The starting design was a 77-residue helical minibinder that lay against a helical face of its target, a MurNAc-LAA domain-containing protein from Halobacteroidaceae.

Starting design: NILGKFSEEDVRELTSKLDKYNRRAIIAVFVVLKTSDEENQEKALKLFPKLVSKLSPKERKEFLEILEKVIERKEKE

Target: MIIIDAGHGGEDPGASGQFSNEKDVALQISRMLYTLLKEDGHNTRLTREDDSYPKWEDRVRSTAEDLFISIHCNASNNPRAAGIETFCYTSSEEGKELAELVQANLIKGTGRVDRGVKENENLYVLKNTKCPAVLAEIGFISNIEEEVLLNCVEYQVEVSLAIVKAVDEFVRSRKSNN

A model of the two together, with the target as the first chain:
Amino acid sequence: MIIIDAGHGGEDPGASGQFSNEKDVALQISRMLYTLLKEDGHNTRLTREDDSYPKWEDRVRSTAEDLFISIHCNASNNPRAAGIETFCYTSSEEGKELAELVQANLIKGTGRVDRGVKENENLYVLKNTKCPAVLAEIGFISNIEEEVLLNCVEYQVEVSLAIVKAVDEFVRSRKSNN
Amino acid sequence: NILGKFSEEDVRELTSKLDKYNRRAIIAVFVVLKTSDEENQEKALKLFPKLVSKLSPKERKEFLEILEKVIERKEKE
Repeated sequence: MIIIDAGHGGEDPGASGQFSNEKDVALQISRMLYTLLKEDGHNTRLTREDDSYPKWEDRVRSTAEDLFISIHCNASNNPRAAGIETFCYTSSEEGKELAELVQANLIKGTGRVDRGVKENENLYVLKNTKCPAVLAEIGFISNIEEEVLLNCVEYQVEVSLAIVKAVDEFVRSRKSNN
Repeated sequence: NILGKFSEEDVRELTSKLDKYNRRAIIAVFVVLKTSDEENQEKALKLFPKLVSKLSPKERKEFLEILEKVIERKEKE
């Protein structure tokens, strides 16, 4: 099963830009991903389908046979910080493989600054899932140029297509290794 | 707008002759038309003809024939 996690929600807006909230950008892209993956024949689950705040245990409910992709927007006190980065859990070999595919496809599809793949042991959803898991920061909502992109349907489509292609490649690579 | 009335089955029919990339791009636009506010729906409607113009001549002809058929069907509902 492919689990798509729209970060934040409900009373947690996530990071806020000049005119938008991370929770809303994350939900829009996650809905696109859900539909695209479902149409490709995958069993797919959204951790939230609306402006709600799921309990943490419900977000991370997974089995080893799942894939987990969390969608977020980055933020910095530096308003010029920009680009895309993808996190995996420290020492997760399969998580790193998935993150590398996601990051590469995002950069190829969007042309944004490549901040690379990062390992992190403090991100709850990565630490507490039982499957290959990544968290994608698809741009800085604290950067006005990137906030405009994050709220542009064309950008959201490109992000969604990139992530679906990364999933295709990951699933194919696992079948080829059998 | 009539595009917003397309069911998932209608969208699947509409995209049935497109290559994988173009099919996915069109499906993502329909997700916005069905699930987003009016401002984003307008942005998606503006993106739609740009995506159609990038289809190969063969794909575009087949796509537009199917699109016309689905529109006529929905207008009778």

Every structure here, and every gain, loss or lack of change, was estimated by computation rather than measured.

Binder helix 2 supplied most of the interface. Its I27, A28, V31 and V32 covered a largely nonpolar patch that included target M32, T35, L36, V153 and V157. Binder R24 lay across target L36, L161 and V164 and formed salt bridges with D40 and D168, while binder R12 and R23 paired with target E39 and D40, respectively. From binder helix 3, K43 and L47 rested on target V153.

## Variant 1: A28M and V32E

Together, A28M and V32E were predicted to destabilize the complex. Binder A28 had fitted against target M32 and V157, and binder V32 against target V153, but the variant could not be placed reliably. Crowding by methionine or a charge on a nonpolar surface could have been responsible.

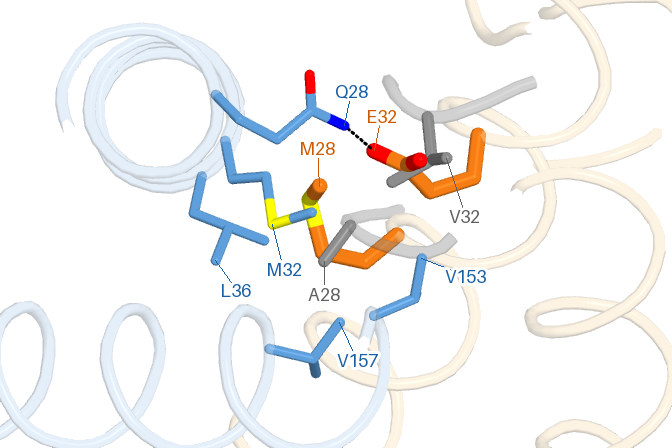
Binder A28M and V32E near target Q28, M32, L36, V153 and V157, with old side chains gray, new ones orange and target residues blue. These views use one predicted model apiece and draw its polar contacts as dashes; some don't hold up in repeat predictions, and the text doesn't count them.

## Variant 2: R23A

With R23A, the design was predicted to bind worse. Alanine could not keep the arginine's salt bridge to target D40, and no dependable binding mode emerged. A positive charge near this acidic edge may have been useful.

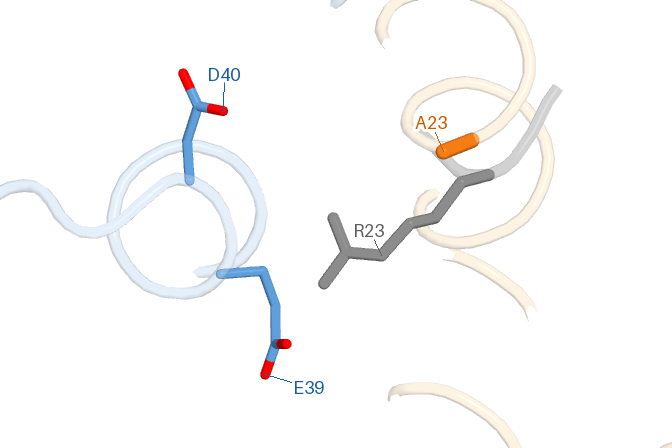
Binder R23A beside target E39 and D40.

## Variant 3: R12F and N40Y

The modelled interaction got weaker with R12F and N40Y. Binder R12 had paired with target E39, while binder N40 had only grazed target Q28, N151 and V153. The variant's placement was uncertain, and the lost charge could not be separated from the added aromatic bulk as a cause.

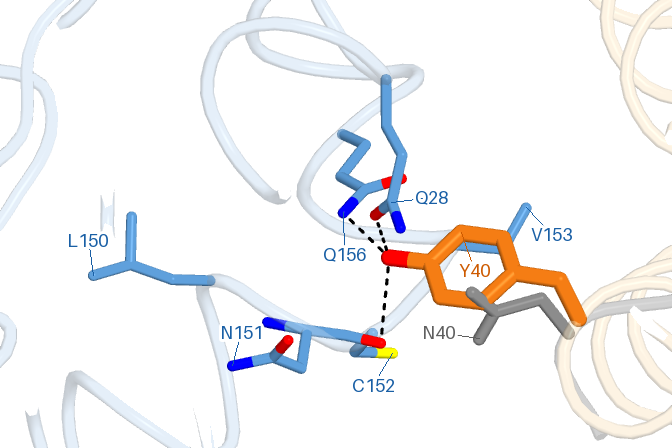
Binder N40Y among target Q28, N151, V153 and Q156.

## Variant 4: E72K

The replacement E72K was predicted to be harmless. Neither side chain at this helix 4 position made lasting contact with the target, which probably explained why reversing the charge mattered so little. The starting design remained the incumbent.

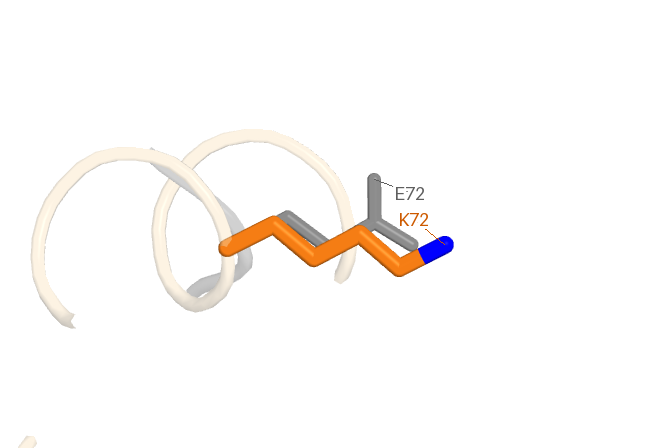
Binder E72K, with no target residue close enough to draw.

## Variant 5: V31A

V31A was predicted to be harmful. The valine had nestled against target R31, M32 and T35, and the alanine variant found no convincing position on the target. Removing two methyl groups probably left this central patch underfilled.

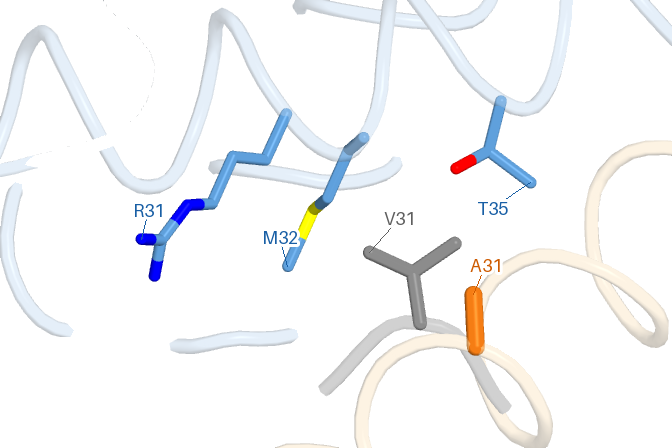
Binder V31A facing target R31, M32 and T35.

## Variant 6: T35E

The T35E variant was predicted to bind worse. Binder T35 had leaned on target R31 and made a backbone hydrogen bond to it. Glutamate might in principle have paired with that arginine, but the modelled complex was too uncertain to show any such contact or explain the loss.

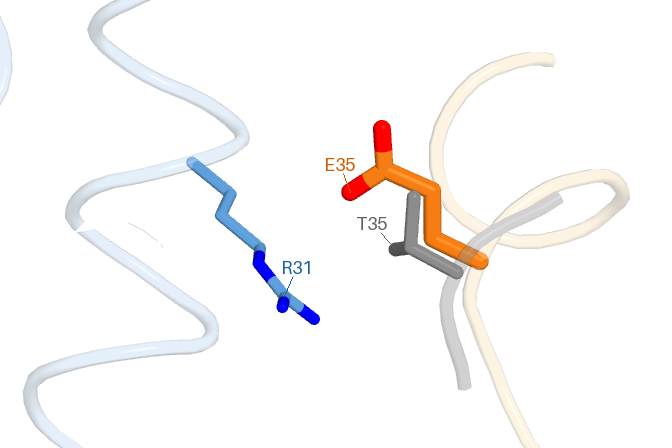
Binder T35E next to target R31.

## Variant 7: K43I

K43I left predicted binding about the same. Lysine had touched target V153 and hydrogen-bonded to the backbone of N151, whereas isoleucine lay against V153 and E154. Elsewhere, binder K20 gained a salt bridge to target D168, while binder Y21, R24 and V31 each lost some packing. These changes may have cancelled out, and the replacement was not kept.

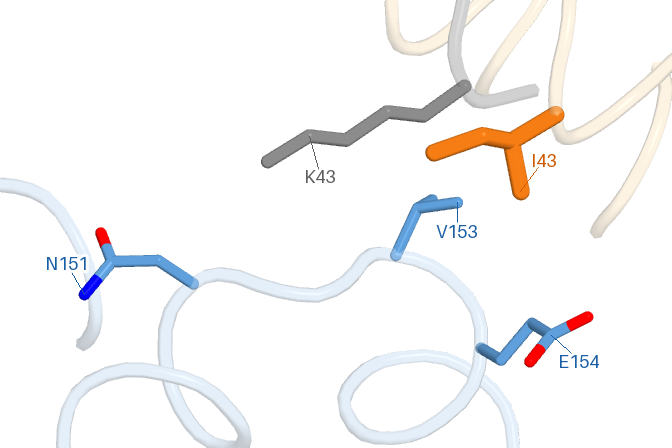
Binder K43I with target N151, V153 and E154.

## Variant 8: S36G

S36G was predicted to stabilize the complex greatly. The serine, in the loop after helix 2, had made no persistent target contact, and glycine only brushed target Q28. However, binder V32 and N40 now both settled against Q28. Glycine's small size and backbone freedom may have let the flanking helices sit closer to the target. This variant became the incumbent.

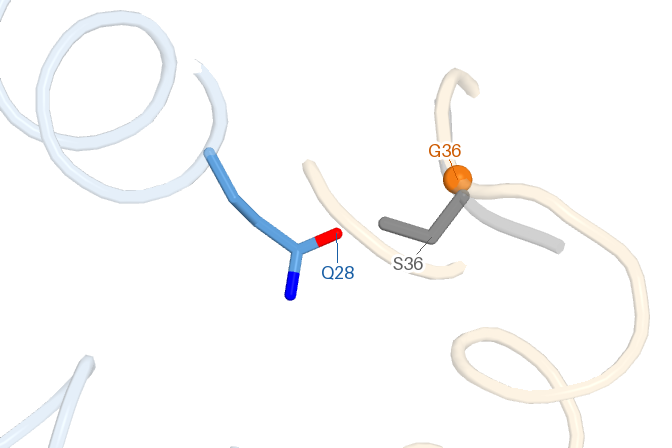
Binder S36G near target Q28.

## Variant 9: D19S

The modelled interaction got stronger with D19S. Neither residue at this loop position before helix 2 held a target contact, so the contacts did not explain the gain. Removing a negative charge may have suited the acidic target surface. D19S joined S36G in the incumbent.

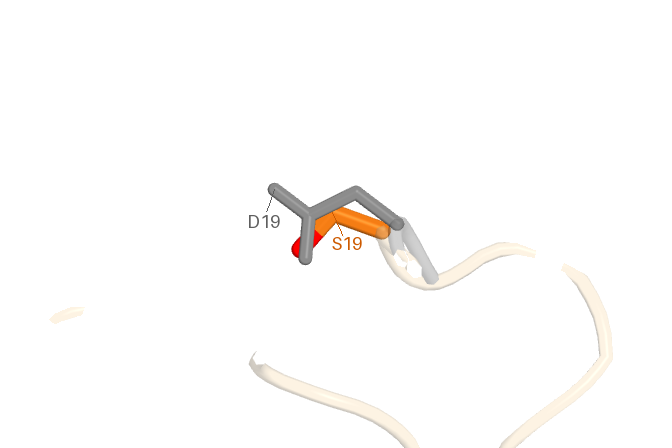
Binder D19S, with no target residue within drawing range.

## Variant 10: R12N and V31S

Combining R12N and V31S was predicted to be very harmful, and no reliable bound arrangement was found. Asparagine could not reproduce the salt bridge to target E39, and serine offered a small polar group where valine had filled the space by target R31, M32 and T35. Both positions had featured in earlier losses, but their shares in this one were unresolved.

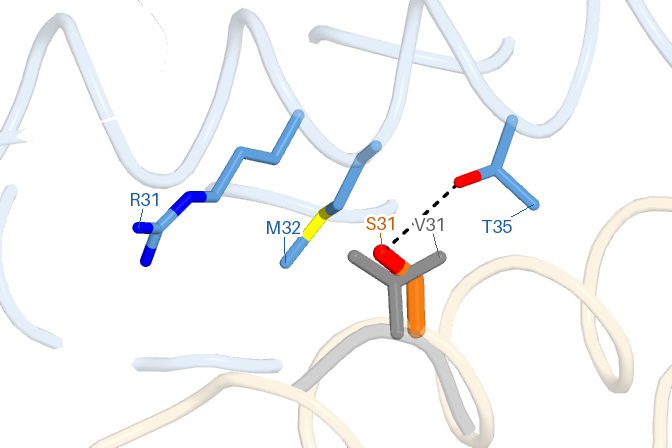
Binder V31S opposite target R31, M32 and T35.

## Variant 11: G36Y

With G36Y, the design was predicted to bind far worse. Unlike glycine, tyrosine reached well onto the target, lying against Q28, M32 and V153 and hydrogen-bonding to Q156. At the other end of helix 2, however, binder Y21 and R24 lost their packing with target L161, and R24 also left target L36. The ring may have made its local contacts at the cost of the whole helix's fit.

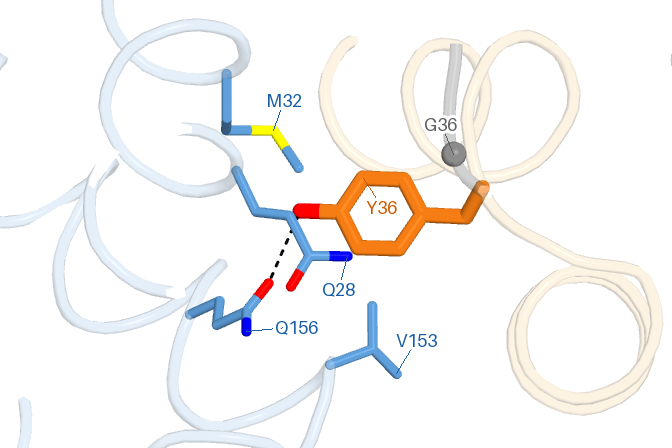
Binder G36Y among target Q28, M32, V153 and Q156.

## Variant 12: R23N

R23N was predicted to destabilize the complex severely. The incumbent's arginine had paired with target D40, and the variant had no trustworthy placement. As with alanine, a shorter, neutral side chain seemed a poor substitute for arginine's reach and charge.

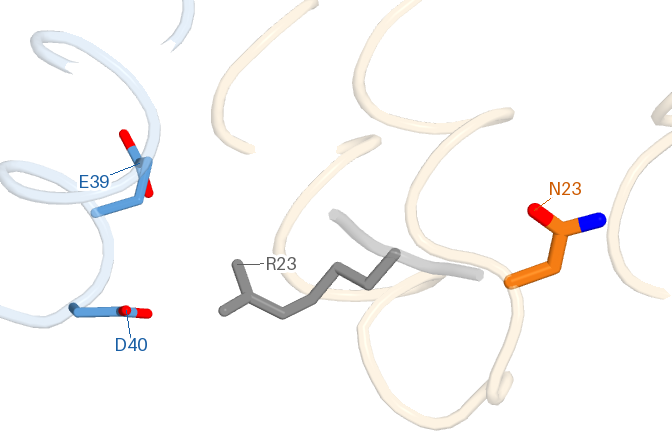
Binder R23N, laid onto the earlier design's pose, beside target E39 and D40.

## Variant 13: I27V

The modelled interaction weakened with I27V. Both side chains rested on target L36, so the contact itself survived. Valine is one carbon smaller and may have filled the space less snugly.

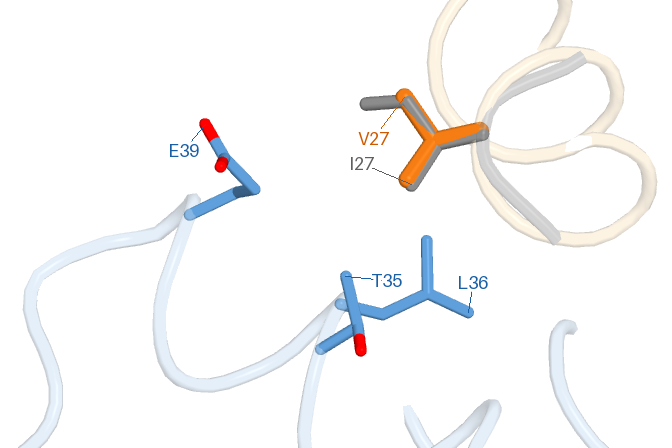
Binder I27V against target T35, L36 and E39.

## Variant 14: L47Y and L55F

The pair L47Y and L55F was predicted to be helpful. Binder L47 had touched target V153 and E154, whereas tyrosine lay against E154 and V157. Binder A44 took over from K43 in packing against target V153, and binder R23 lost its salt bridge to target D40.

Position 55 made no sustained target contact with either residue. That made the tyrosine the more direct explanation, although an effect of phenylalanine on the binder's fold could not be excluded. Both replacements entered the incumbent.

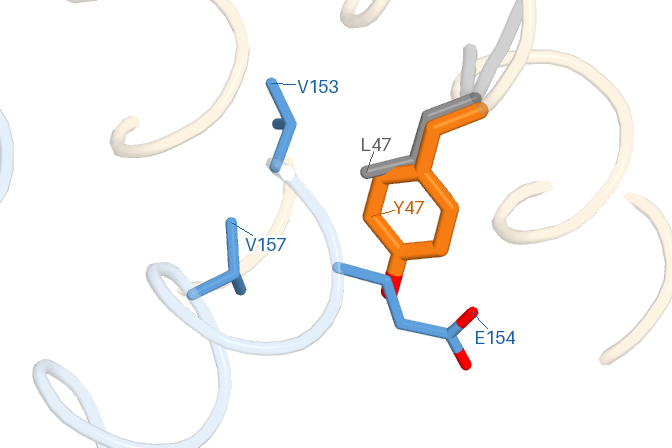
Binder L47Y with target V153, E154 and V157.

## Variant 15: R24A

R24A was predicted to be harmful. Alanine kept the contact with target L36 but gave up those with L161 and V164, along with the salt bridges to D40 and D168. Binder Y21 shifted from target L161 to K165 and D168, and binder K50 met target E154. These adjustments apparently could not replace a side chain that served both nonpolar and acidic partners.

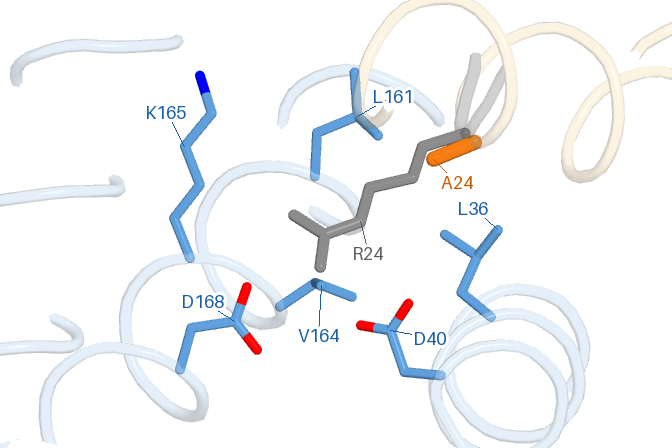
Binder R24A near target L36, D40, L161, V164, K165 and D168.

## Variant 16: K20E

Predicted binding was essentially unchanged by K20E. Lysine had only skimmed target D168, and glutamate put a like charge near it. Meanwhile, binder R23 regained its salt bridge to target D40, perhaps offsetting the repulsion. The incumbent was retained.

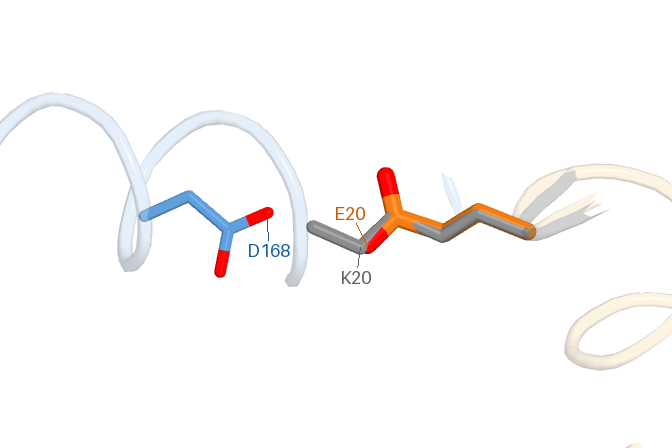
Binder K20E beside target D168.

## The final design

The best design carried D19S, S36G, L47Y and L55F. It was predicted to bind far better than the start, with a confidently modelled interface.

Final design: NILGKFSEEDVRELTSKLSKYNRRAIIAVFVVLKTGDEENQEKALKYFPKLVSKFSPKERKEFLEILEKVIERKEKE

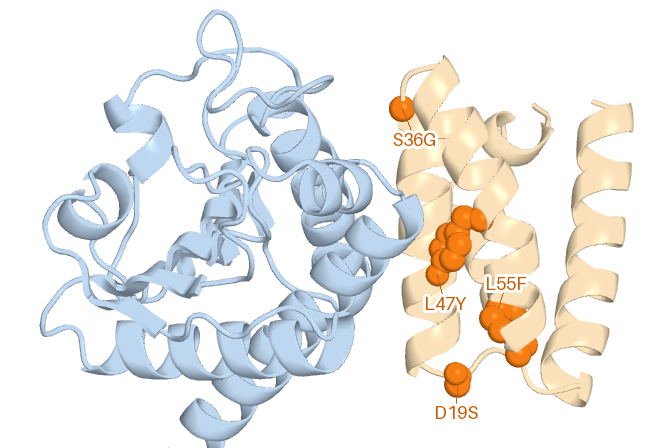
The whole final complex, with the target pale blue, the binder pale orange and the side chains that differ from the start as orange spheres.

## What the predictions favored

The predictions favored a closely fitted nonpolar face on binder helix 2, with isoleucine at 27 against target L36 and valine at 31 against target R31, M32 and T35. Small A28 and nonpolar V32 completed that face, though they were tested only together, and threonine was preferred to glutamate at binder position 35.

Long, positive side chains suited the target's acidic edge at E39, D40 and D168. Binder R24 combined packing with salt bridges. Arginine also outperformed alanine and asparagine at 23, although its salt bridge was absent from the final model. Support for binder R12 came only from paired replacements.

In the binder's loops, glycine was favored at 36 and serine over aspartate at 19. On helix 3, Y47, introduced alongside F55, covered target E154 and V157, while binder N40 hydrogen-bonded to target Q28 and binder K50 and K54 paired with target E154. The predictions argued against shrinking the central nonpolar side chains, removing the interface arginines, or placing a bulky residue at binder position 36, even one that made new contacts of its own.